# Refining a nanobody against a FixH family protein

The target is a FixH family protein from Actinomycetota, possibly a single domain of it: MVVSEPDPAYDVELQDIPSTRVIAYRLAVTRNGEPVTGAQVCLSADMTGMSAMGVTDDAVEVDTGIYEVAVRFAMAGPWDGTVLVSEGGAEPIAVPLSFDVSR

The starting binder is a 122-residue nanobody: QVQLQESGGGLVQAGGSLRLSCAASGTTYGIYVMGWYRQAPGKERELVAGINSDGDTAYADSVKGRFTISRDNAKNTVYLQMNSLKPEDTAVYYCAVVVHDPADGIPVGDYWGQGTQVTVSS

Predicted structure:
Amino acid sequence: MVVSEPDPAYDVELQDIPSTRVIAYRLAVTRNGEPVTGAQVCLSADMTGMSAMGVTDDAVEVDTGIYEVAVRFAMAGPWDGTVLVSEGGAEPIAVPLSFDVSR
Amino acid sequence: QVQLQESGGGLVQAGGSLRLSCAASGTTYGIYVMGWYRQAPGKERELVAGINSDGDTAYADSVKGRFTISRDNAKNTVYLQMNSLKPEDTAVYYCAVVVHDPADGIPVGDYWGQGTQVTVSS
Repeated sequence: MVVSEPDPAYDVELQDIPSTRVIAYRLAVTRNGEPVTGAQVCLSADMTGMSAMGVTDDAVEVDTGIYEVAVRFAMAGPWDGTVLVSEGGAEPIAVPLSFDVSR
Repeated sequence: QVQLQESGGGLVQAGGSLRLSCAASGTTYGIYVMGWYRQAPGKERELVAGINSDGDTAYADSVKGRFTISRDNAKNTVYLQMNSLKPEDTAVYYCAVVVHDPADGIPVGDYWGQGTQVTVSS
């Protein structure tokens, strides 16, 4: 029911090259350039122009502001994702993330 | 290690049909995803359709309603039924599979066929 609101102060950087051969990926989450620690972070992504075989995972913080997800990208090509970030149980904000998944 | 044997390509008139097949062999690992990519002259390779081990499917918007992907798990074979073919479907079609270790789901490898030509004449 409640829609996640975008917030331009947040930024997410995917720190690993997405690949069909790799399952663990680090996301650096910042707010106004500062690491966001202790947040609930979730990645969801689908192949661009396709409507199934997407991925979703709740991240684990592995270093200050660095969150790790375990996902298996089904096929190589362009993907569109959304990272949801919630601090202190607040409504999640959505950060769009587009990337190419390699072989 | 993993061998992919593609068949079913060829020349067909617009409005016609073709059925591509790709049989995978040479592995004791699980085949997680099977699918098809295509590459037309002067264009980038694009995903056409995929099917996972649970039977979930995905299709590029340009082929929805015309192409159907299926797999026969007993034969480790993926099929692409291509109906209502258009000249724009002309491309080399590549079979692809993603293989996982069944014990932990960790990707083992990603394998591609040599491609089969599909030519749709007007």

The site is made mostly of loops. Target Met50, Ala52, Met53, Ala74, Met75 and Ala76, with Met47 from a strand, offer a hydrophobic surface, while Arg21, Arg72 and Arg103 add positive charge. The nanobody meets it with framework residues and all three binding loops, CDR1 to CDR3. Numbering is sequential along each chain and follows no antibody scheme.

Every structure and binding outcome here is a computer prediction, and none has been measured. Each trial makes substitutions in the working design, the best binder so far, and is compared with it.

## Trial 1: positions 35 and 58

With glycine 35 to valine in CDR1 and alanine 58 to glutamate in CDR2, the binder is predicted to underperform the starting design. Binder Gly35 grazes target Met75, and binder Ala58 nestles against target Met50, Ala52 and Met53. The variant cannot be placed reliably. Added bulk or a charge beside methionines could be responsible, and both substitutions are dropped.

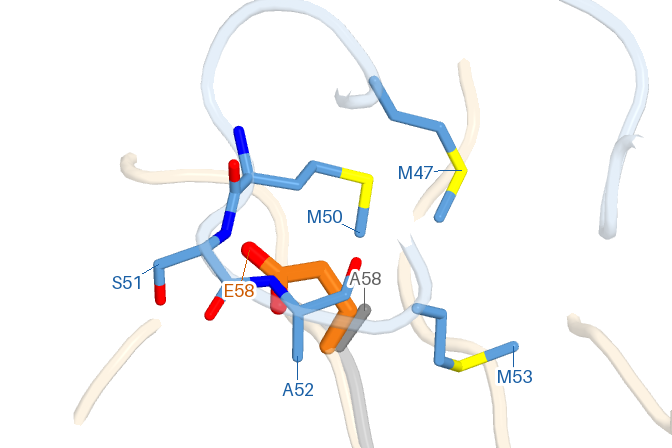
Alanine 58 to glutamate, overlaid on the earlier pose near target Met50, Ala52 and Met53, with the old side chain gray, the new one orange and target residues blue. These views use one predicted model apiece and draw its polar contacts as dashes; the text goes by what most predictions agree on, which may be fewer bonds.

## Trial 2: position 58

With alanine 58 to glutamine alone, predicted binding goes down. Again no dependable pose emerges. Glutamine is neutral, so charge cannot be the whole problem: a long polar side chain probably suits this hydrophobic spot poorly. Alanine stays.

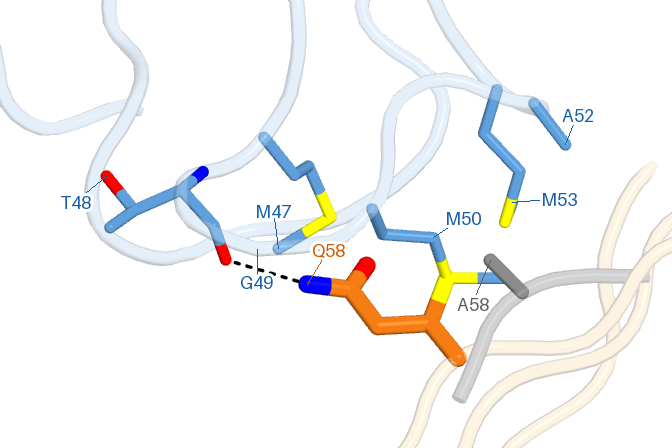
Alanine 58 to glutamine, near target Met47, Met50, Ala52 and Met53.

## Trial 3: position 59

If the binder undergoes tyrosine 59 to threonine in CDR2, its complex is expected to form more readily. Both the aromatic ring and its smaller replacement only brush target Gly49 and Met50, so the contacts do not explain the gain. Thr59 joins the working design.

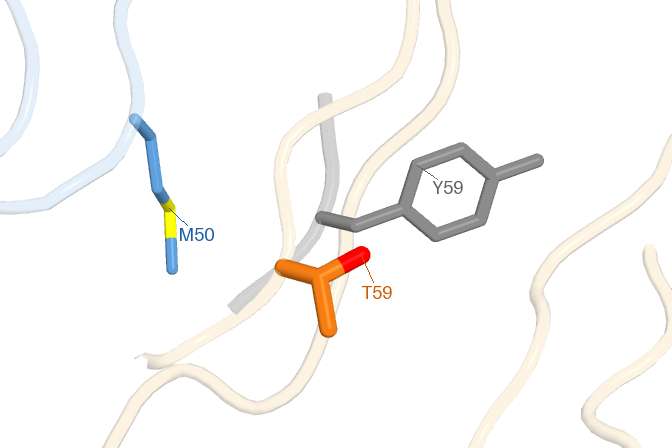
Tyrosine 59 to threonine, beside target Met50.

## Trial 4: positions 51, 58 and 110

Per the model, isoleucine 51 to threonine and alanine 58 to proline in CDR2, with aspartate 110 to asparagine in CDR3, probably impair recognition severely. Beforehand, binder Ile51 skims target Met53, binder Ala58 rests on target Met50, and binder Asp110 forms a salt bridge with target Arg103. Asparagine removes the charge behind that bridge, but with three changes and no trustworthy pose, the cause stays open. None is kept.

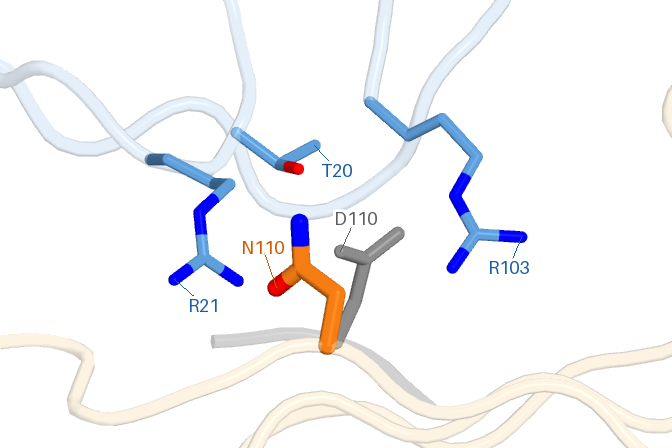
Aspartate 110 to asparagine, overlaid on the earlier pose near target Thr20, Arg21 and Arg103.

## Trial 5: position 110

The mutant carrying only aspartate 110 to glutamine shows greatly diminished predicted binding. A neutral amide cannot form the salt bridge to target Arg103, and the model finds no convincing placement. This working design appears to depend on that charge pair, and it keeps Asp110.

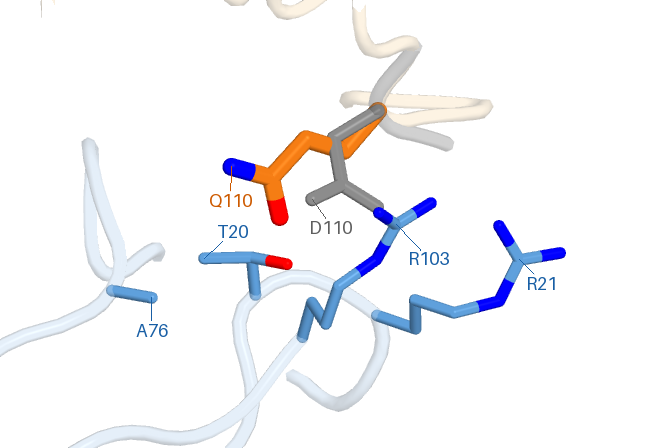
Aspartate 110 to glutamine, overlaid on the earlier pose near target Arg21, Ala76 and Arg103.

## Trial 6: positions 52, 100 and 110

With asparagine 52 to phenylalanine in CDR2, plus histidine 100 to aspartate and aspartate 110 to glutamine in CDR3, the binder is predicted to far outperform the working design. Binder Phe52 keeps asparagine's contact with target Met53 and extends its ring to Ala74. Binder Asp100 replaces histidine's hydrogen bond to target Arg72 with a salt bridge.

Binder Gln110 gives up the salt bridge to target Arg103, but still lies against it, bonds to it through the backbone, and hydrogen-bonds to the backbone of target Ala76. Binder Arg45 also no longer sits near the like charge of target Arg103.

The substitution that was costly alone thus belongs to a favorable combination, perhaps because the new ring and salt bridge anchor the binder elsewhere. All three are carried forward, with credit shared.

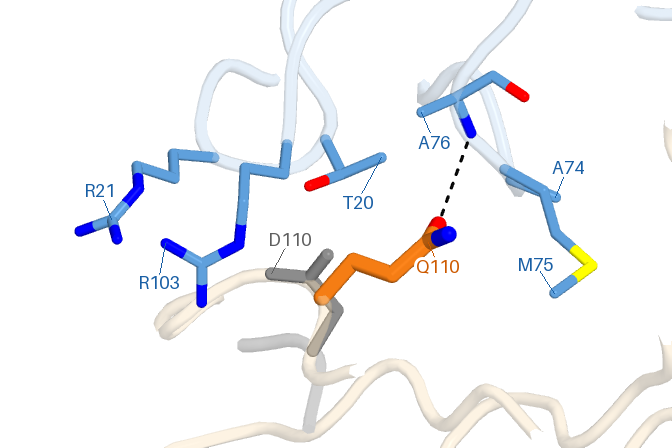
Aspartate 110 to glutamine, among target Thr20, Arg21, Ala76 and Arg103.

## Trial 7: position 109

With glycine 109 to glutamine in CDR3, modelled binding goes down sharply. The glycine hardly meets target Thr20 and Arg21. Glutamine presses against Arg21, but binder Pro107 loses its packing there and binder Val108 its backbone hydrogen bond. The new side chain seems to displace its neighbors, so glycine stays.

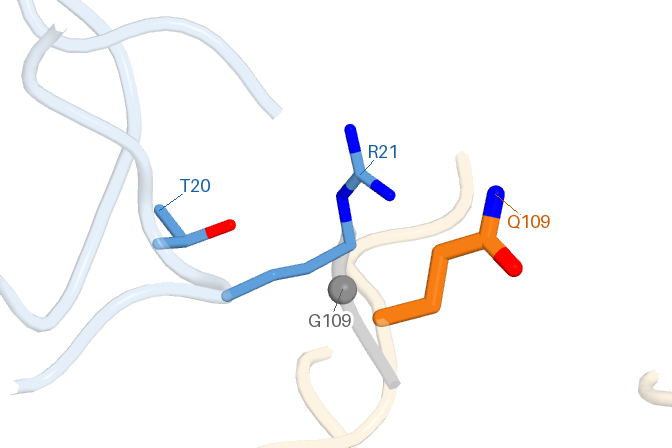
Glycine 109 to glutamine, beside target Thr20 and Arg21.

## Trial 8: positions 50 and 57

If the binder undergoes glycine 50 to alanine and threonine 57 to alanine, both in CDR2, the complex is expected to form more readily. Binder Ala50 turns a glancing contact with target Met53 into real packing, while position 57 remains at the fringe of target Ala52. Backbone hydrogen bonds from binder Val108 and Gln110 disappear. A methyl group settling against methionine is a plausible source of the gain, though it is not tested alone. Both are kept.

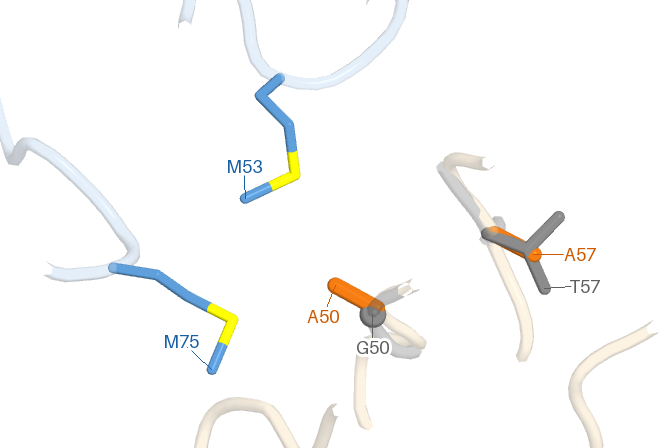
Glycine 50 to alanine and threonine 57 to alanine, with target Met53 and Met75.

## Trial 9: positions 32 and 108

Per the model, tyrosine 32 to methionine in CDR1 and valine 108 to proline in CDR3 probably impair recognition severely. Binder Tyr32 spans target Arg72 and Ala74, whereas methionine reaches only Arg72. Position 108 stays marginal to target Arg21, but neighboring binder Pro107 loses its hold on target Arg21, Ile23 and Arg72. Either the missing ring or a reshaped loop could matter, and both substitutions are discarded.

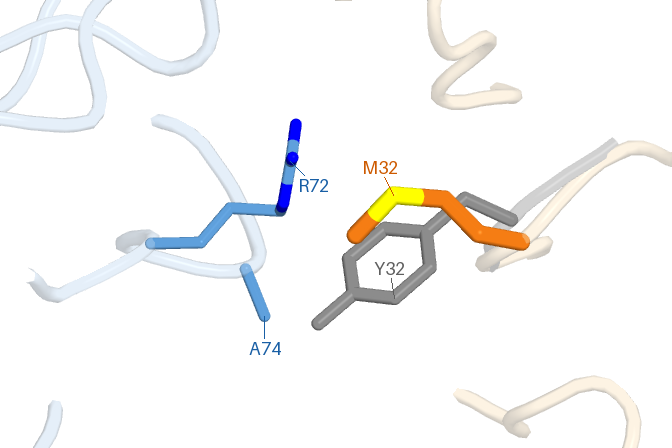
Tyrosine 32 to methionine, beside target Arg72 and Ala74.

## Trial 10: positions 32, 58 and 99

The mutant combining tyrosine 32 to asparagine, alanine 58 to proline and, in CDR3, valine 99 to threonine shows diminished predicted binding. Binder Asn32 loses target Ala74 and scarcely reaches Arg72. Binder Pro58 preserves alanine's packing on target Ala52 and Met53, and position 99 only grazes target Arg72 either way. Losing the ring is the most visible change, though not a proven cause. The working design stands.

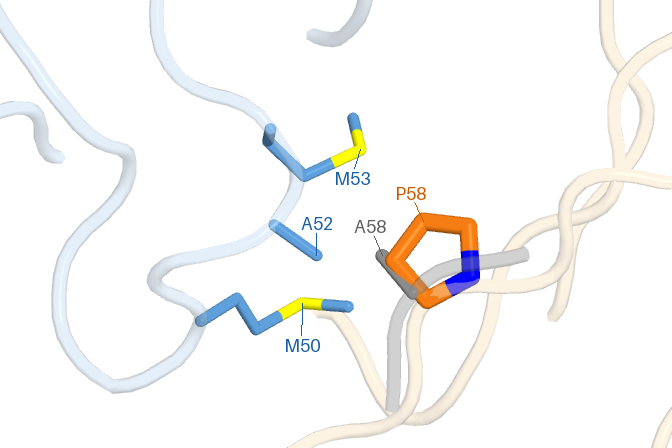
Alanine 58 to proline, near target Met50, Ala52 and Met53.

## Trial 11: positions 35, 52 and 107

With glycine 35 to proline, phenylalanine 52 to methionine and, in CDR3, proline 107 to glutamate, the binder is predicted to fall far short of the working design. Binder Pro35 now packs against target Met75, but binder Met52 holds only target Met53, losing Ala74. Binder Glu107 trades proline's packing on target Arg21, Ile23 and Arg72 for a hydrogen bond to Thr20 and a salt bridge to Arg103.

The pose shifts, and binder Tyr37 loses its hydrogen bond to target Ala76. The new contacts apparently do not repay the lost ones, and nothing is kept.

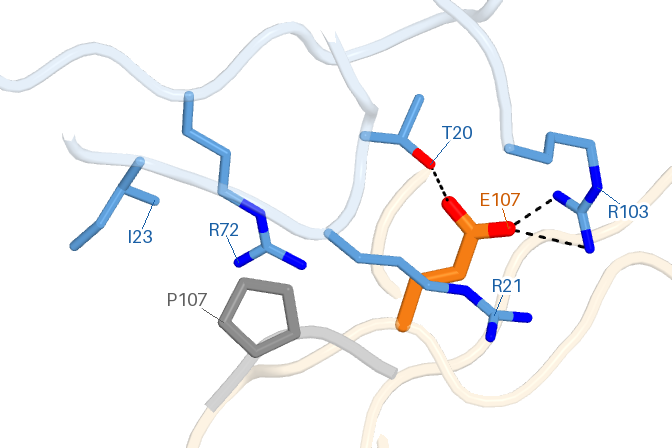
Proline 107 to glutamate, among target Thr20, Arg21, Ile23, Arg72 and Arg103.

## Trial 12: position 103

With alanine 103 to valine in the binder's CDR3, predicted binding stays put. Neither side chain makes lasting contact with the target, so the extra bulk probably has nothing to act on. Alanine is retained.

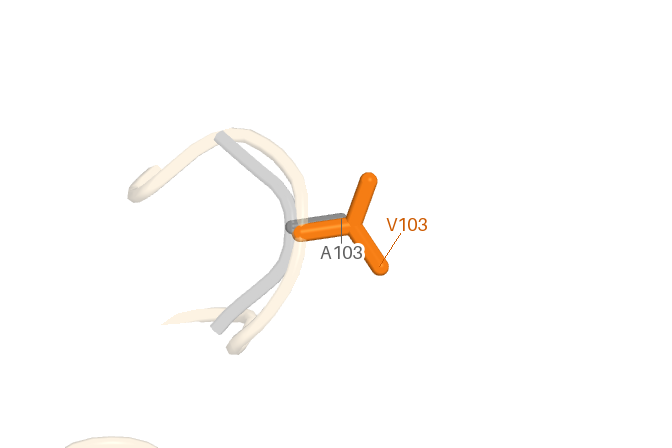
Alanine 103 to valine, with no target residue close enough to draw.

## Trial 13: positions 32 and 110

If the binder undergoes tyrosine 32 to isoleucine and glutamine 110 to aspartate, the complex is expected to form much less readily. Binder Ile32 loses target Ala74 and barely reaches Arg72. Binder Asp110 restores the salt bridge to target Arg103, but forfeits glutamine's hydrogen bonds with target Thr20 and Ala76. Either loss may contribute, and neither substitution is adopted.

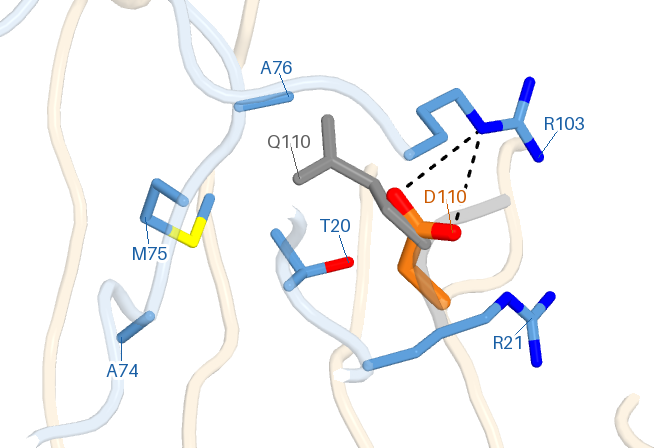
Glutamine 110 to aspartate, near target Thr20, Ala76 and Arg103.

## Trial 14: position 52

Per the model, phenylalanine 52 to isoleucine probably impairs recognition severely. Isoleucine still meets target Met53 but not Ala74, and binder Tyr32 also loses target Ala74. This single substitution suggests that being hydrophobic is not enough: the ring's reach and flat shape seem to matter. Phe52 stays.

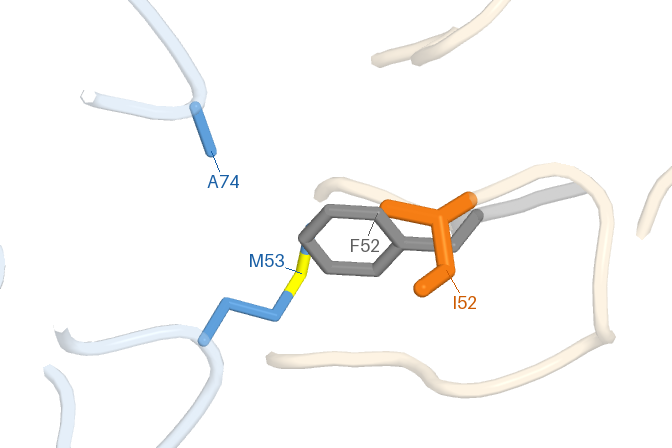
Phenylalanine 52 to isoleucine, beside target Met53 and Ala74.

## Trial 15: positions 52 and 110

The mutant with phenylalanine 52 to threonine and glutamine 110 to aspartate shows greatly diminished predicted binding. Like isoleucine, binder Thr52 touches target Met53 alone, and binder Tyr32 again loses target Ala74. Binder Asp110 exchanges glutamine's hydrogen bonds for the salt bridge to target Arg103. Since removing the ring is already costly alone, aspartate's share is unclear. Both are dropped.

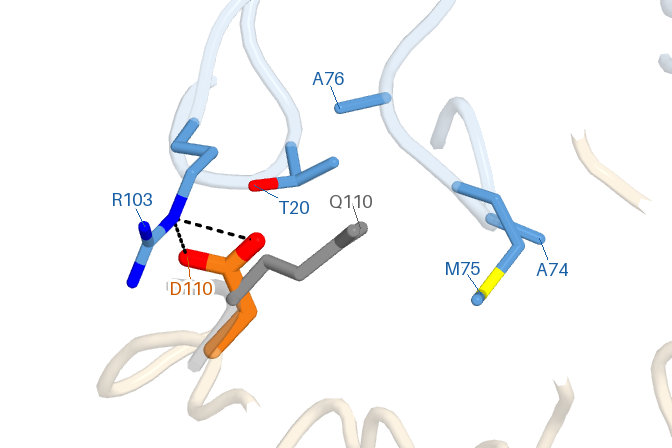
Glutamine 110 to aspartate, with target Thr20, Ala74, Met75, Ala76 and Arg103.

## Trial 16: position 56

With aspartate 56 to serine in CDR2, the binder is predicted to match the working design. Neither residue engages the target consistently, which may be why removing the charge matters little. Aspartate remains.

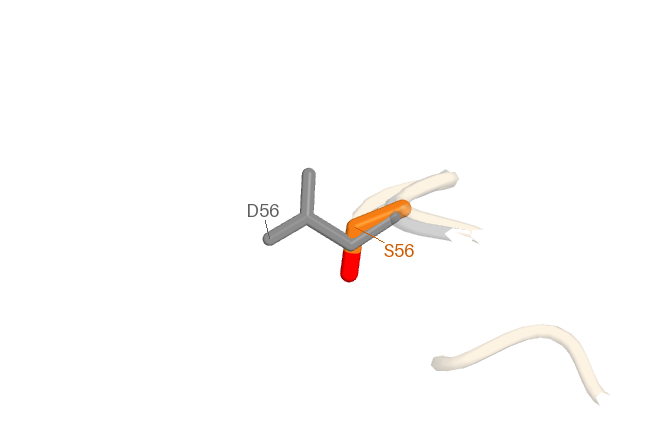
Aspartate 56 to serine, with no target residue close enough to draw.

## Trial 17: positions 30 and 34

With glycine 30 to serine and methionine 34 to tryptophan, both in CDR1, modelled binding goes up. Position 30 has no stable target contact before or after, position 34 only skirts target Met75, and binder Tyr37 loses its packing on target Ala76. The contacts do not explain the gain, though an effect on loop shape is possible. Both enter the working design.

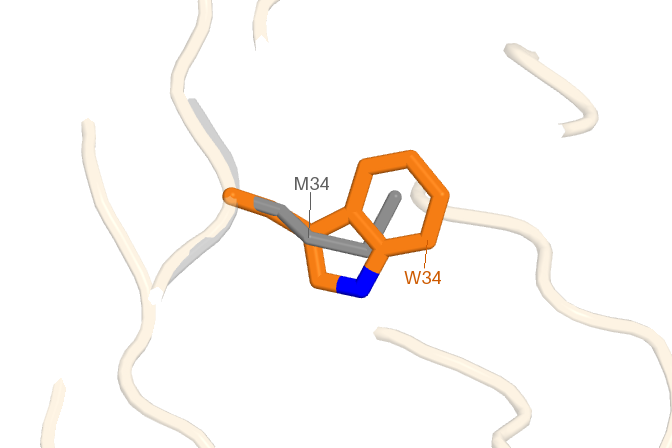
Methionine 34 to tryptophan, with no target residue close enough to draw.

## Trial 18: position 99

If the binder undergoes valine 99 to leucine, the complex is expected to form about as readily. Both hydrophobic side chains only brush target Arg72. Binder Gln110 gains packing on target Thr20 while binder Val33 loses target Ala74, perhaps an even trade. Valine stays.

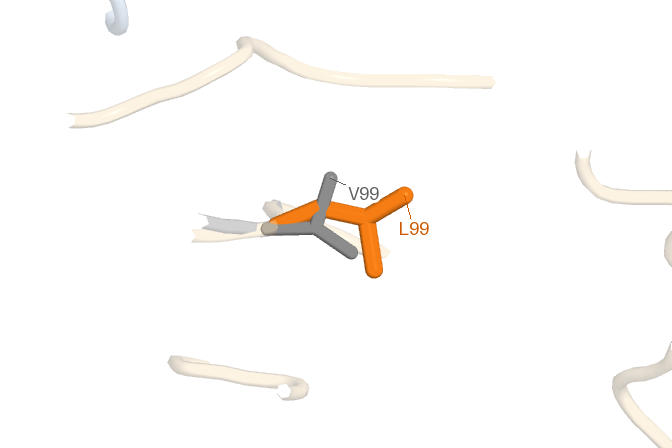
Valine 99 to leucine, with no target residue close enough to draw.

## The final design and what the target favors

The best design overall comes from trial 17: QVQLQESGGGLVQAGGSLRLSCAASGTTYSIYVWGWYRQAPGKERELVAAIFSDGDAATADSVKGRFTISRDNAKNTVYLQMNSLKPEDTAVYYCAVVVDDPADGIPVGQYWGQGTQVTVSS

It differs from the start by Ser30, Trp34, Ala50, Phe52, Ala57, Thr59, Asp100 and Gln110. It is predicted to bind far better, with a confidently modelled interface.

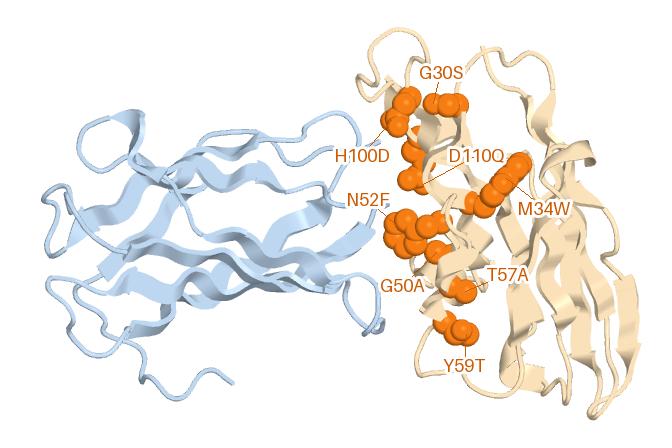
The final complex, with the target pale blue, the binder pale orange and side chains that differ from the start as orange spheres.

The predictions favor close nonpolar packing on the target's methionines and alanines. Binder Phe52, spanning target Met53 and Ala74, has the most direct support. Binder Tyr32 covers target Arg72 and Ala74, although its replacements are only tried in combination. Small alanines at binder positions 50 and 58 fit against target Met53, while binder Val33, Tyr37 and Leu47 gather around target Met75.

On the polar side, the favored arrangement pairs binder Asp100 with target Arg72. Binder Tyr37 and Gln110 hydrogen-bond to the backbone of target Ala76, and Gln110 also engages target Thr20 and Arg103. That glutamine is favored only alongside Phe52 and Asp100; without them, aspartate is preferred. Binder Pro107 lies across target Arg21, Ile23 and Arg72, with a glycine nearby at 109.

The predictions argue against long polar side chains at binder position 58, losing the rings at 32 and 52, adding bulk at 109, and disturbing the packing of Pro107. They also caution against judging a substitution by a new salt bridge or contact without asking what the rest of the interface gives up.